# Exploring a minibinder interface, step by step

The target is a DUF4180 domain-containing protein from Burkholderiaceae.

Target sequence: MDYRLTLIGSHRVLIQSECASPVKQEHDALDLIMLARRHRADYLVVRAQSLHHEFYRLDSGFAGAFLQKLMNYGIRIAVVGNIDEWLARSNAFREFVLESNSGKSVWFIATEQDLMSKLSA

Starting minibinder: EVEEFVRELAARFPEHRIVVRAGAYGILGDRMPESEEEIRRLLERNERRFDPEIIAAIGELLRRFLRERRRRR

Modelled complex:
Amino acid sequence: MDYRLTLIGSHRVLIQSECASPVKQEHDALDLIMLARRHRADYLVVRAQSLHHEFYRLDSGFAGAFLQKLMNYGIRIAVVGNIDEWLARSNAFREFVLESNSGKSVWFIATEQDLMSKLSA
Amino acid sequence: EVEEFVRELAARFPEHRIVVRAGAYGILGDRMPESEEEIRRLLERNERRFDPEIIAAIGELLRRFLRERRRRR
């Protein structure tokens, strides 16, 4: 029960449970893709704290490789939680988050309430 | 310099802008390569992590940036 399928507006959304295994490596995206395809989900929600810290360091390549795999399969992703520590450490990451949030494929959102509002609109 | 490269690369791939922006930082880090050999090594080190189209585009643009730097000397 690591992820639950939820319908929000017109979206089929896989939401990470609190007991879910962390996303430790960029190739863990393949497991998430397989799960999303099984449930015919087009949206994935993960907790910010479940992502390995290298995701937040762009020069690690983690975010680029992980997100590339998801987007190749048409899966959109929201990262929910506090990322202020990472925003404070890197201008490149700050700009990446701003660019991501202006689109529809990758979102960084502070709370589940904000996420629900954004997806229901 | 890296920021300028990333901006131009993202402009070439508007529908993949997010991935390309993040991937370029992953491949380059905080400085631009200064030789063809360095470019080749960076691309080979990352070719299994990213789609071949993205690797090829990065390589092409890196070589263009290298040629332009050499002309200004």

All structures and binding outcomes here are computational predictions, and none has been measured.

## Step 1: Y25R/I54V/L62A

Problem: The binder's Tyr25 rests against target Leu58 and Ala92, its Ile54 grazes target Gln68, and its Leu62 has no consistent contact. What does Y25R/I54V/L62A do?

Solution: The variant scores about level with the starting design, which remains the current lead. Binder Arg25 only brushes the target, and binder Gly26 loses its backbone hydrogen bond to target Leu58. Neither that bond nor the aromatic ring seems essential, though new packing between binder His16 and target Met71 may compensate.

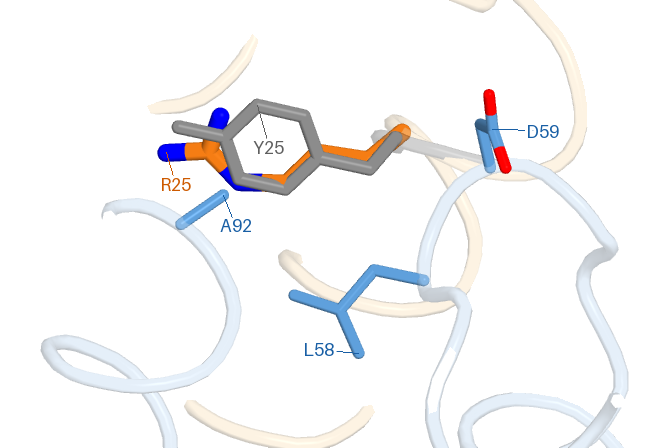
Y25R near target Leu58, Asp59 and Ala92, with the old side chain gray, the new one orange and target residues blue. Each close-up shows one of several predicted models, with close polar atoms joined by dashes; the description keeps to bonds found in a majority of the models.

## Step 2: R17L/I18N/F50Y

Problem: On the binder, Arg17 forms a salt bridge with target Glu99, Ile18 nestles among target Phe96, Glu99, Ser100 and Val106, and Phe50 covers target Gly64, Ala65 and Gln68. How does R17L/I18N/F50Y fare?

Solution: It ranks far lower, and no reliable binding arrangement emerges. Putting polar asparagine against a largely hydrophobic patch is a plausible cause, but the lost charge and added hydroxyl could also contribute.

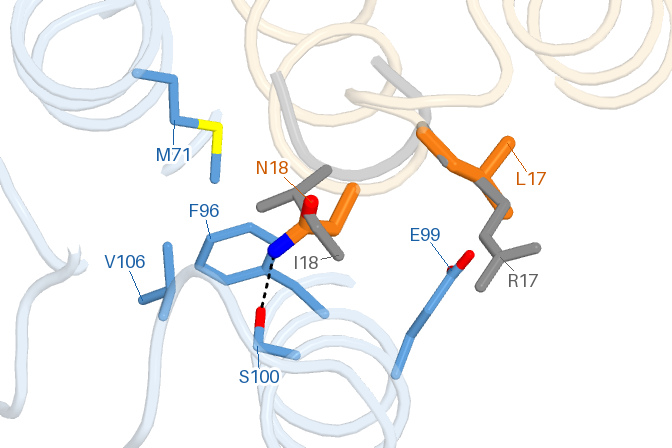
I18N and R17L beside target Met71, Phe96, Glu99 and Val106.

## Step 3: V19I/R49Y/F50I

Problem: Binder Val19 touches target Gln68 and Met71. Next to Phe50 in a binder loop, Arg49 pairs with target Glu26 and hydrogen bonds to the backbone of target Ser60 and Gly61. What follows from V19I/R49Y/F50I?

Solution: A much weaker binder is expected, with its placement uncertain. Tyrosine cannot supply arginine's charge, and branched isoleucine may fit the target helix less well than a flat ring.

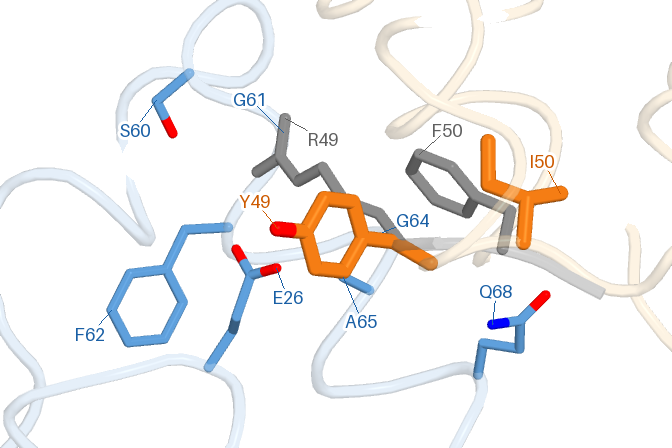
R49Y and F50I, overlaid on the earlier pose, near target Glu26, Ser60, Gly64 and Gln68.

## Step 4: E47R/R48G/L62A

Problem: The binder's loop residues Glu47 and Arg48, like Leu62 in its fourth helix, make no lasting target contact. What is the effect of E47R/R48G/L62A?

Solution: This design scores above the start and becomes the current lead. The new residues do not engage the target either, so contacts do not explain the gain. Glycine might help the loop carrying binder Arg49 and Phe50 to settle.

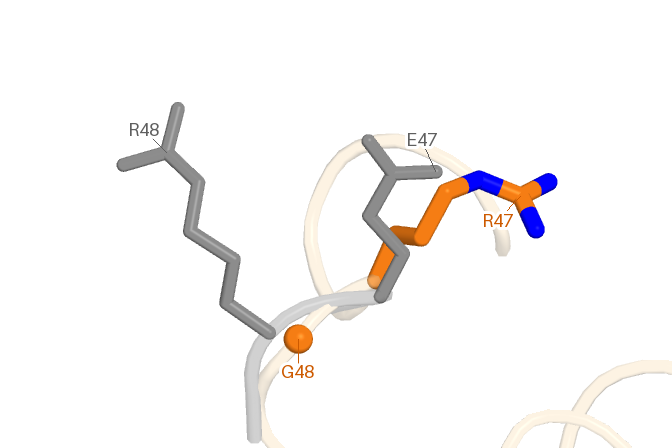
E47R and R48G, with no target residue close enough to draw.

## Step 5: R7Y/A22V

Problem: Arg7, in the binder's first helix, forms a salt bridge with target Glu95, while Ala22, in its second, sits against target Phe96. Where does R7Y/A22V rank?

Solution: It falls far below the current lead. The salt bridge disappears, binder Val22 reaches target Leu58 and Gly64 as well as Phe96, and binder Ile18 loses target Val106. Valine may wedge the helix out of place, though the missing bridge could matter too.

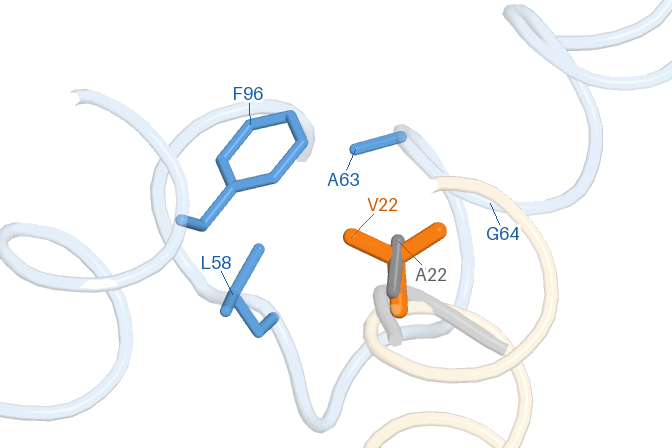
A22V among target Leu58, Ala63, Gly64 and Phe96.

## Step 6: R17K/R49Q/I54L

Problem: Binder Arg17 and Arg49 pair with target Glu99 and Glu26 respectively, and binder Ile54 skims target Gln68. How does R17K/R49Q/I54L compare?

Solution: It is computed to be strongly unfavorable. Binder Lys17 keeps its salt bridge, but Gln49 merely grazes the target, and binder Asp51 loses its hold on target Gln68. The loss of Arg49's polar network is the likeliest explanation.

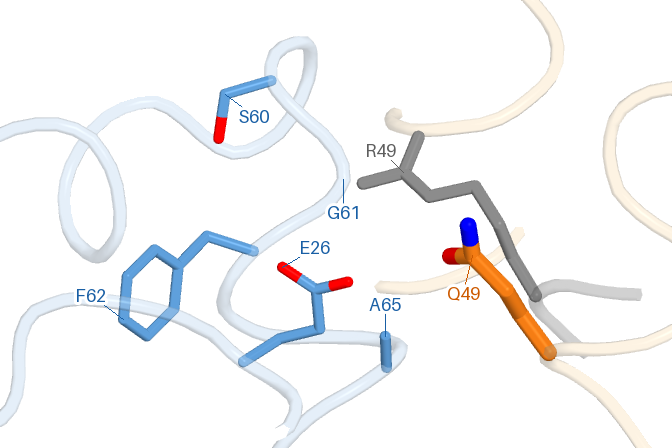
R49Q near target Glu26, Ser60, Gly61 and Ala65.

## Step 7: I18M/G26R/F50W

Problem: Binder Ile18 occupies the patch around target Phe96, binder Gly26 bonds to the backbone of target Leu58, and binder Phe50 lies over target Gly64 and Ala65. What happens with I18M/G26R/F50W?

Solution: The result is far inferior by the score and cannot be placed with confidence. Each new side chain is longer or bulkier, so crowding is possible, but no single replacement can be blamed.

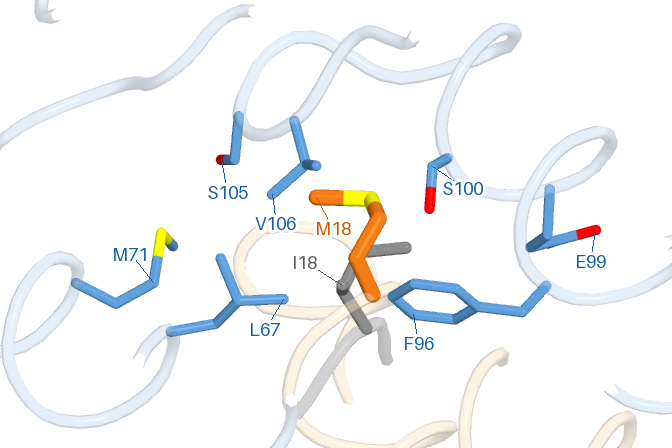
I18M among target Leu67, Met71, Phe96 and Val106.

## Step 8: R17K/G23I

Problem: In the binder's second helix, Arg17 pairs with target Glu99, and Gly23 scarcely reaches target Gly64. What does R17K/G23I do?

Solution: It ranks higher and takes over as the current lead. Binder Ile23 lies against target Gly64 and Gln68, while binder Val19 and Ala22 pick up target Leu67 and Ala63 respectively. Binder Lys17 has no stable contact. Isoleucine plausibly fills space over the target's glycine and steadies the binder helix, although it is not tested alone.

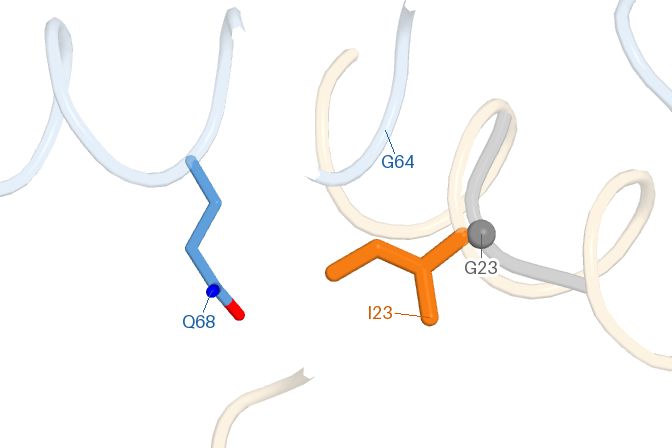
G23I facing target Gly64 and Gln68.

## Step 9: V19A/A22P

Problem: Binder Val19 now meets target Leu67, Gln68 and Met71, and binder Ala22 meets target Ala63 and Phe96. How does V19A/A22P fare?

Solution: The pair scores below the current lead. Binder Ala19 retains only target Gln68, while binder Pro22 adds target Gly64. Lost hydrophobic packing and proline's tendency to distort helices could each account for the decline.

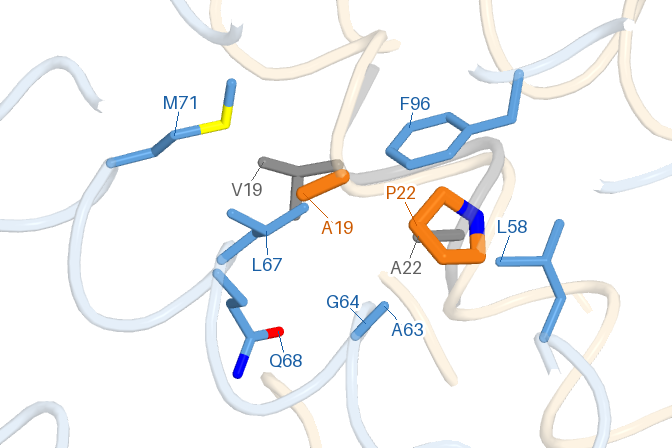
A22P and V19A near target Ala63, Leu67, Gln68, Met71 and Phe96.

## Step 10: V2L/H16Q/K17R

Problem: Binder Val2, His16 and Lys17 all lack persistent target contacts. What comes of V2L/H16Q/K17R?

Solution: The ranking is essentially unchanged, and the current lead stays. Binder Arg17 regains the salt bridge with target Glu99 and hydrogen bonds to target Ser102, while binder Arg49 loses its backbone bond to target Gln68. These changes may offset each other, or each may be worth little.

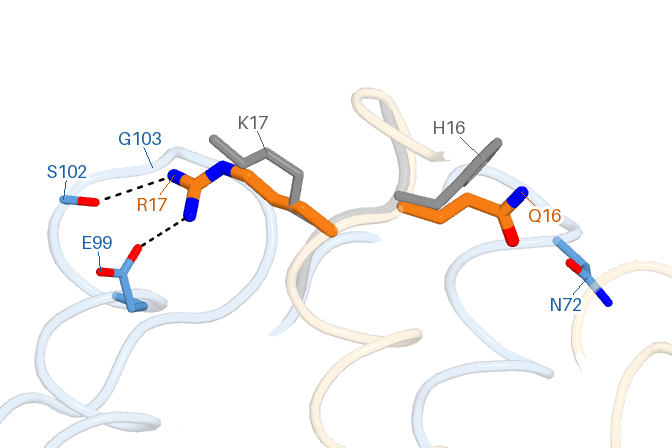
K17R and H16Q near target Asn72, Glu99 and Ser102.

## Step 11: R21G/Y25F/F50R

Problem: Binder Arg21 leans on target Glu99, binder Tyr25 on target Leu58 and Ala92, and binder Phe50 on target Gly64 and Ala65. Where does R21G/Y25F/F50R rank?

Solution: It ranks much lower, without a dependable model of the complex. Binder position 25 tolerates a more drastic change in step 1, so suspicion falls on the helix-loosening glycine and on the charge replacing Phe50's ring.

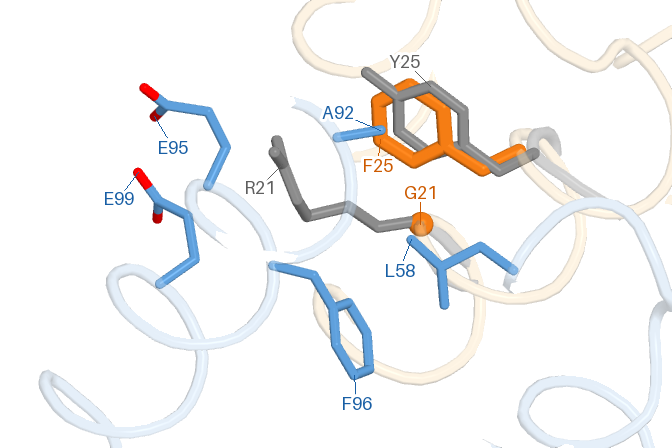
Y25F and R21G, overlaid on the earlier pose, near target Leu58, Ala92, Phe96 and Glu99.

## Step 12: I18K/R49N/D51L

Problem: Binder Ile18 sits by target Phe96 and Val106, binder Arg49 pairs with target Glu26, and binder Asp51 makes a backbone hydrogen bond to target Gln68. What does I18K/R49N/D51L do?

Solution: Predicted binding is far weaker, and the binder's position becomes unclear. Lysine would bring a charge into a hydrophobic patch, and asparagine is probably too short to rebuild Arg49's bonds.

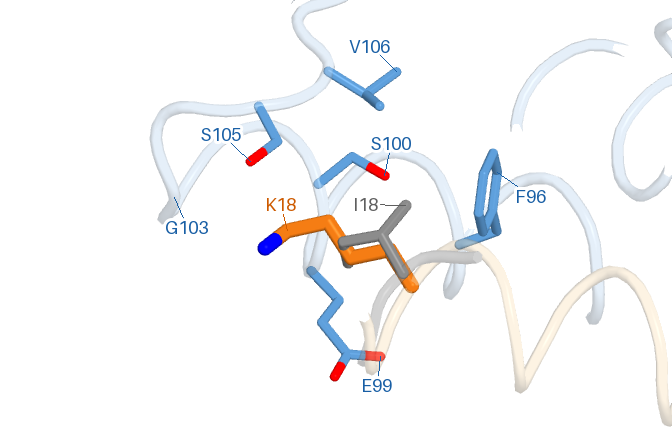
I18K beside target Phe96, Glu99, Ser100 and Val106.

## Step 13: V2L/R40E

Problem: Val2 and Arg40, in the binder's first and third helices, have no regular partner on the target. How does V2L/R40E compare?

Solution: It scores about the same and is not carried forward. Neither new residue engages the target, which may be why even a charge reversal matters little.

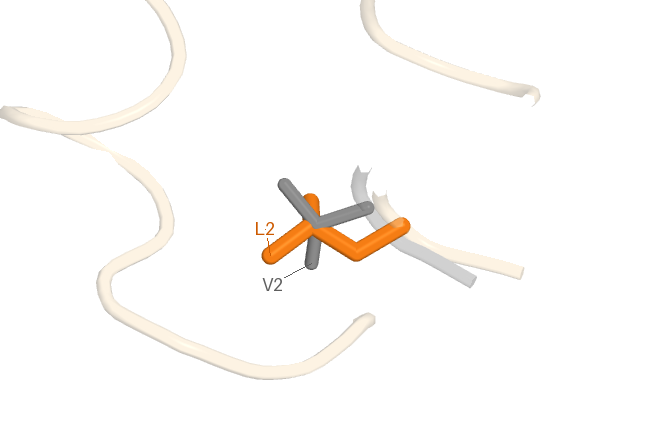
V2L, with no target residue near enough to show.

## Step 14: F5L/H16Q/K17R

Problem: Phe5, in the binder's first helix, makes no sustained target contact, and neither do its His16 and Lys17. What happens with F5L/H16Q/K17R?

Solution: The variant is superior by the score and becomes the current lead. Binder Arg17 again bonds to target Glu99 and Ser102, binder Gln16 brushes target Asn72, and binder Arg21 settles against target Phe96. Step 10 shares two of these replacements without a gain, which points toward F5L in this combination. Leu5 has no steady target contact, so it may act through the binder's internal packing.

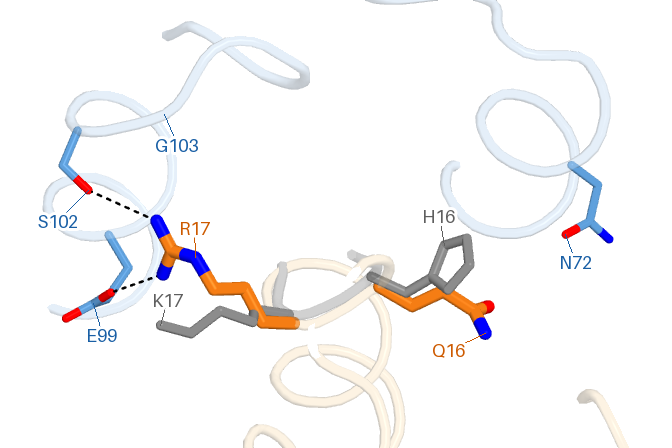
K17R and H16Q beside target Asn72, Glu99 and Ser102.

## Step 15: R49I/I54A

Problem: Binder Arg49 engages target Glu26, Ser60 and Gly61, while binder Ile54 lightly touches target Gln68. What is the effect of R49I/I54A?

Solution: It scores far below the current lead. Binder Ile49 rests on target Gly61 and Ala65 without the polar bonds, the binder shifts, and its Arg17 loses target Glu99 and Ser102. Hydrophobic packing apparently cannot substitute for arginine's anchoring.

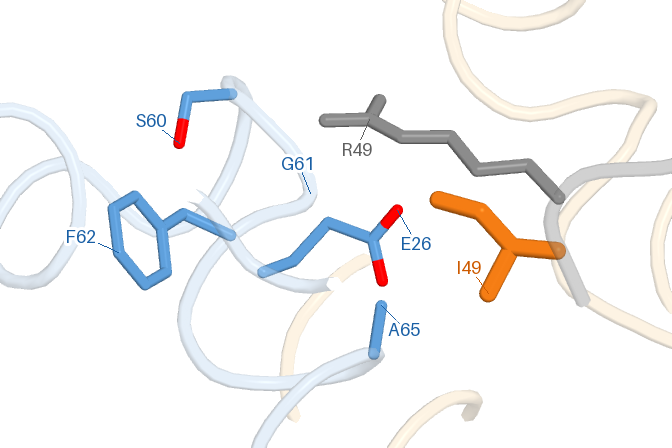
R49I near target Glu26, Ser60, Gly61 and Ala65.

## Step 16: Y25N/R49T

Problem: Binder Tyr25 covers target Leu58 and Ala92, and binder Arg49 holds target Glu26 and Ser60. How does Y25N/R49T fare?

Solution: The change is computed to be highly unfavorable. Binder Asn25 keeps only target Leu58, binder Gly26 loses its backbone bond, and binder Thr49 offers just a backbone bond to target Gln68. Step 1 tolerates similar losses at positions 25 and 26, so removing Arg49 is the more likely cause.

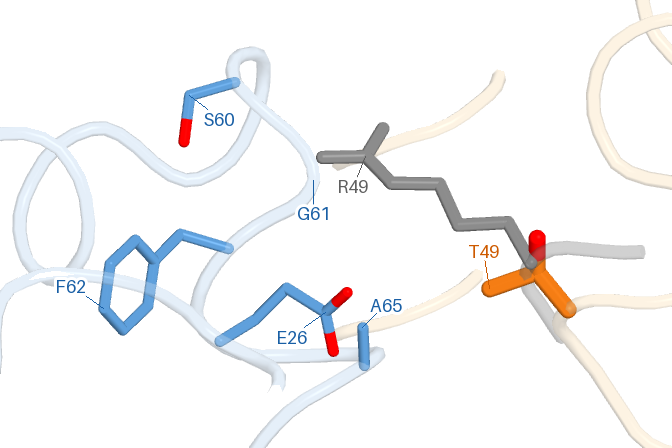
R49T beside target Glu26, Ser60 and Gly61.

## What this target wants from a binder

The best design comes from step 14. It carries F5L/H16Q/G23I/E47R/R48G/L62A, ranks far higher than the start and has a confidently predicted interface.

Final sequence: EVEELVRELAARFPEQRIVVRAIAYGILGDRMPESEEEIRRLLERNRGRFDPEIIAAIGELARRFLRERRRRR

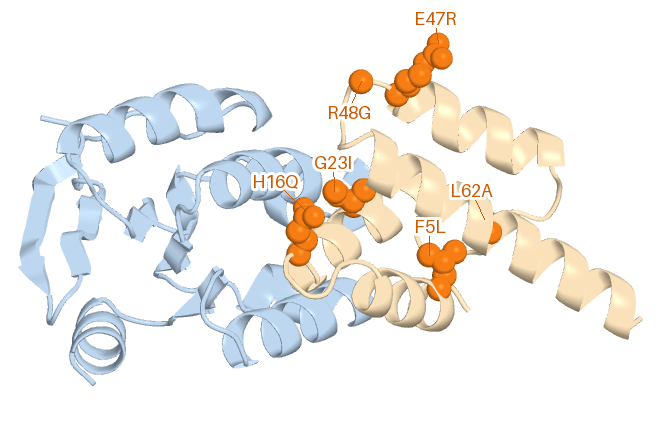
The final complex, with the target pale blue, the binder pale orange and side chains that differ from the start as orange spheres.

The predictions favor closely fitted hydrophobic side chains along the binder's second helix: Ile18 against target Phe96 and Val106, Val19 against target Leu67 and Met71, a small Ala22 against target Phe96, and Ile23 over target Gly64. Binder Tyr25 and the salt bridge from binder Arg17 look more negotiable.

In the binder's loop, they favor a long, positive Arg49 reaching target Glu26 and Ser60, and a flat, nonpolar Phe50 over target Gly61, Gly64 and Ala65. Every variant replacing binder Ile18, Arg49 or Phe50 ranks far lower, though always alongside other replacements.

The predictions thus favor keeping those three residues, avoiding extra bulk at binder position 22, and adding no proline or glycine to the contact helix. They also leave room for gains at positions that do not touch the target.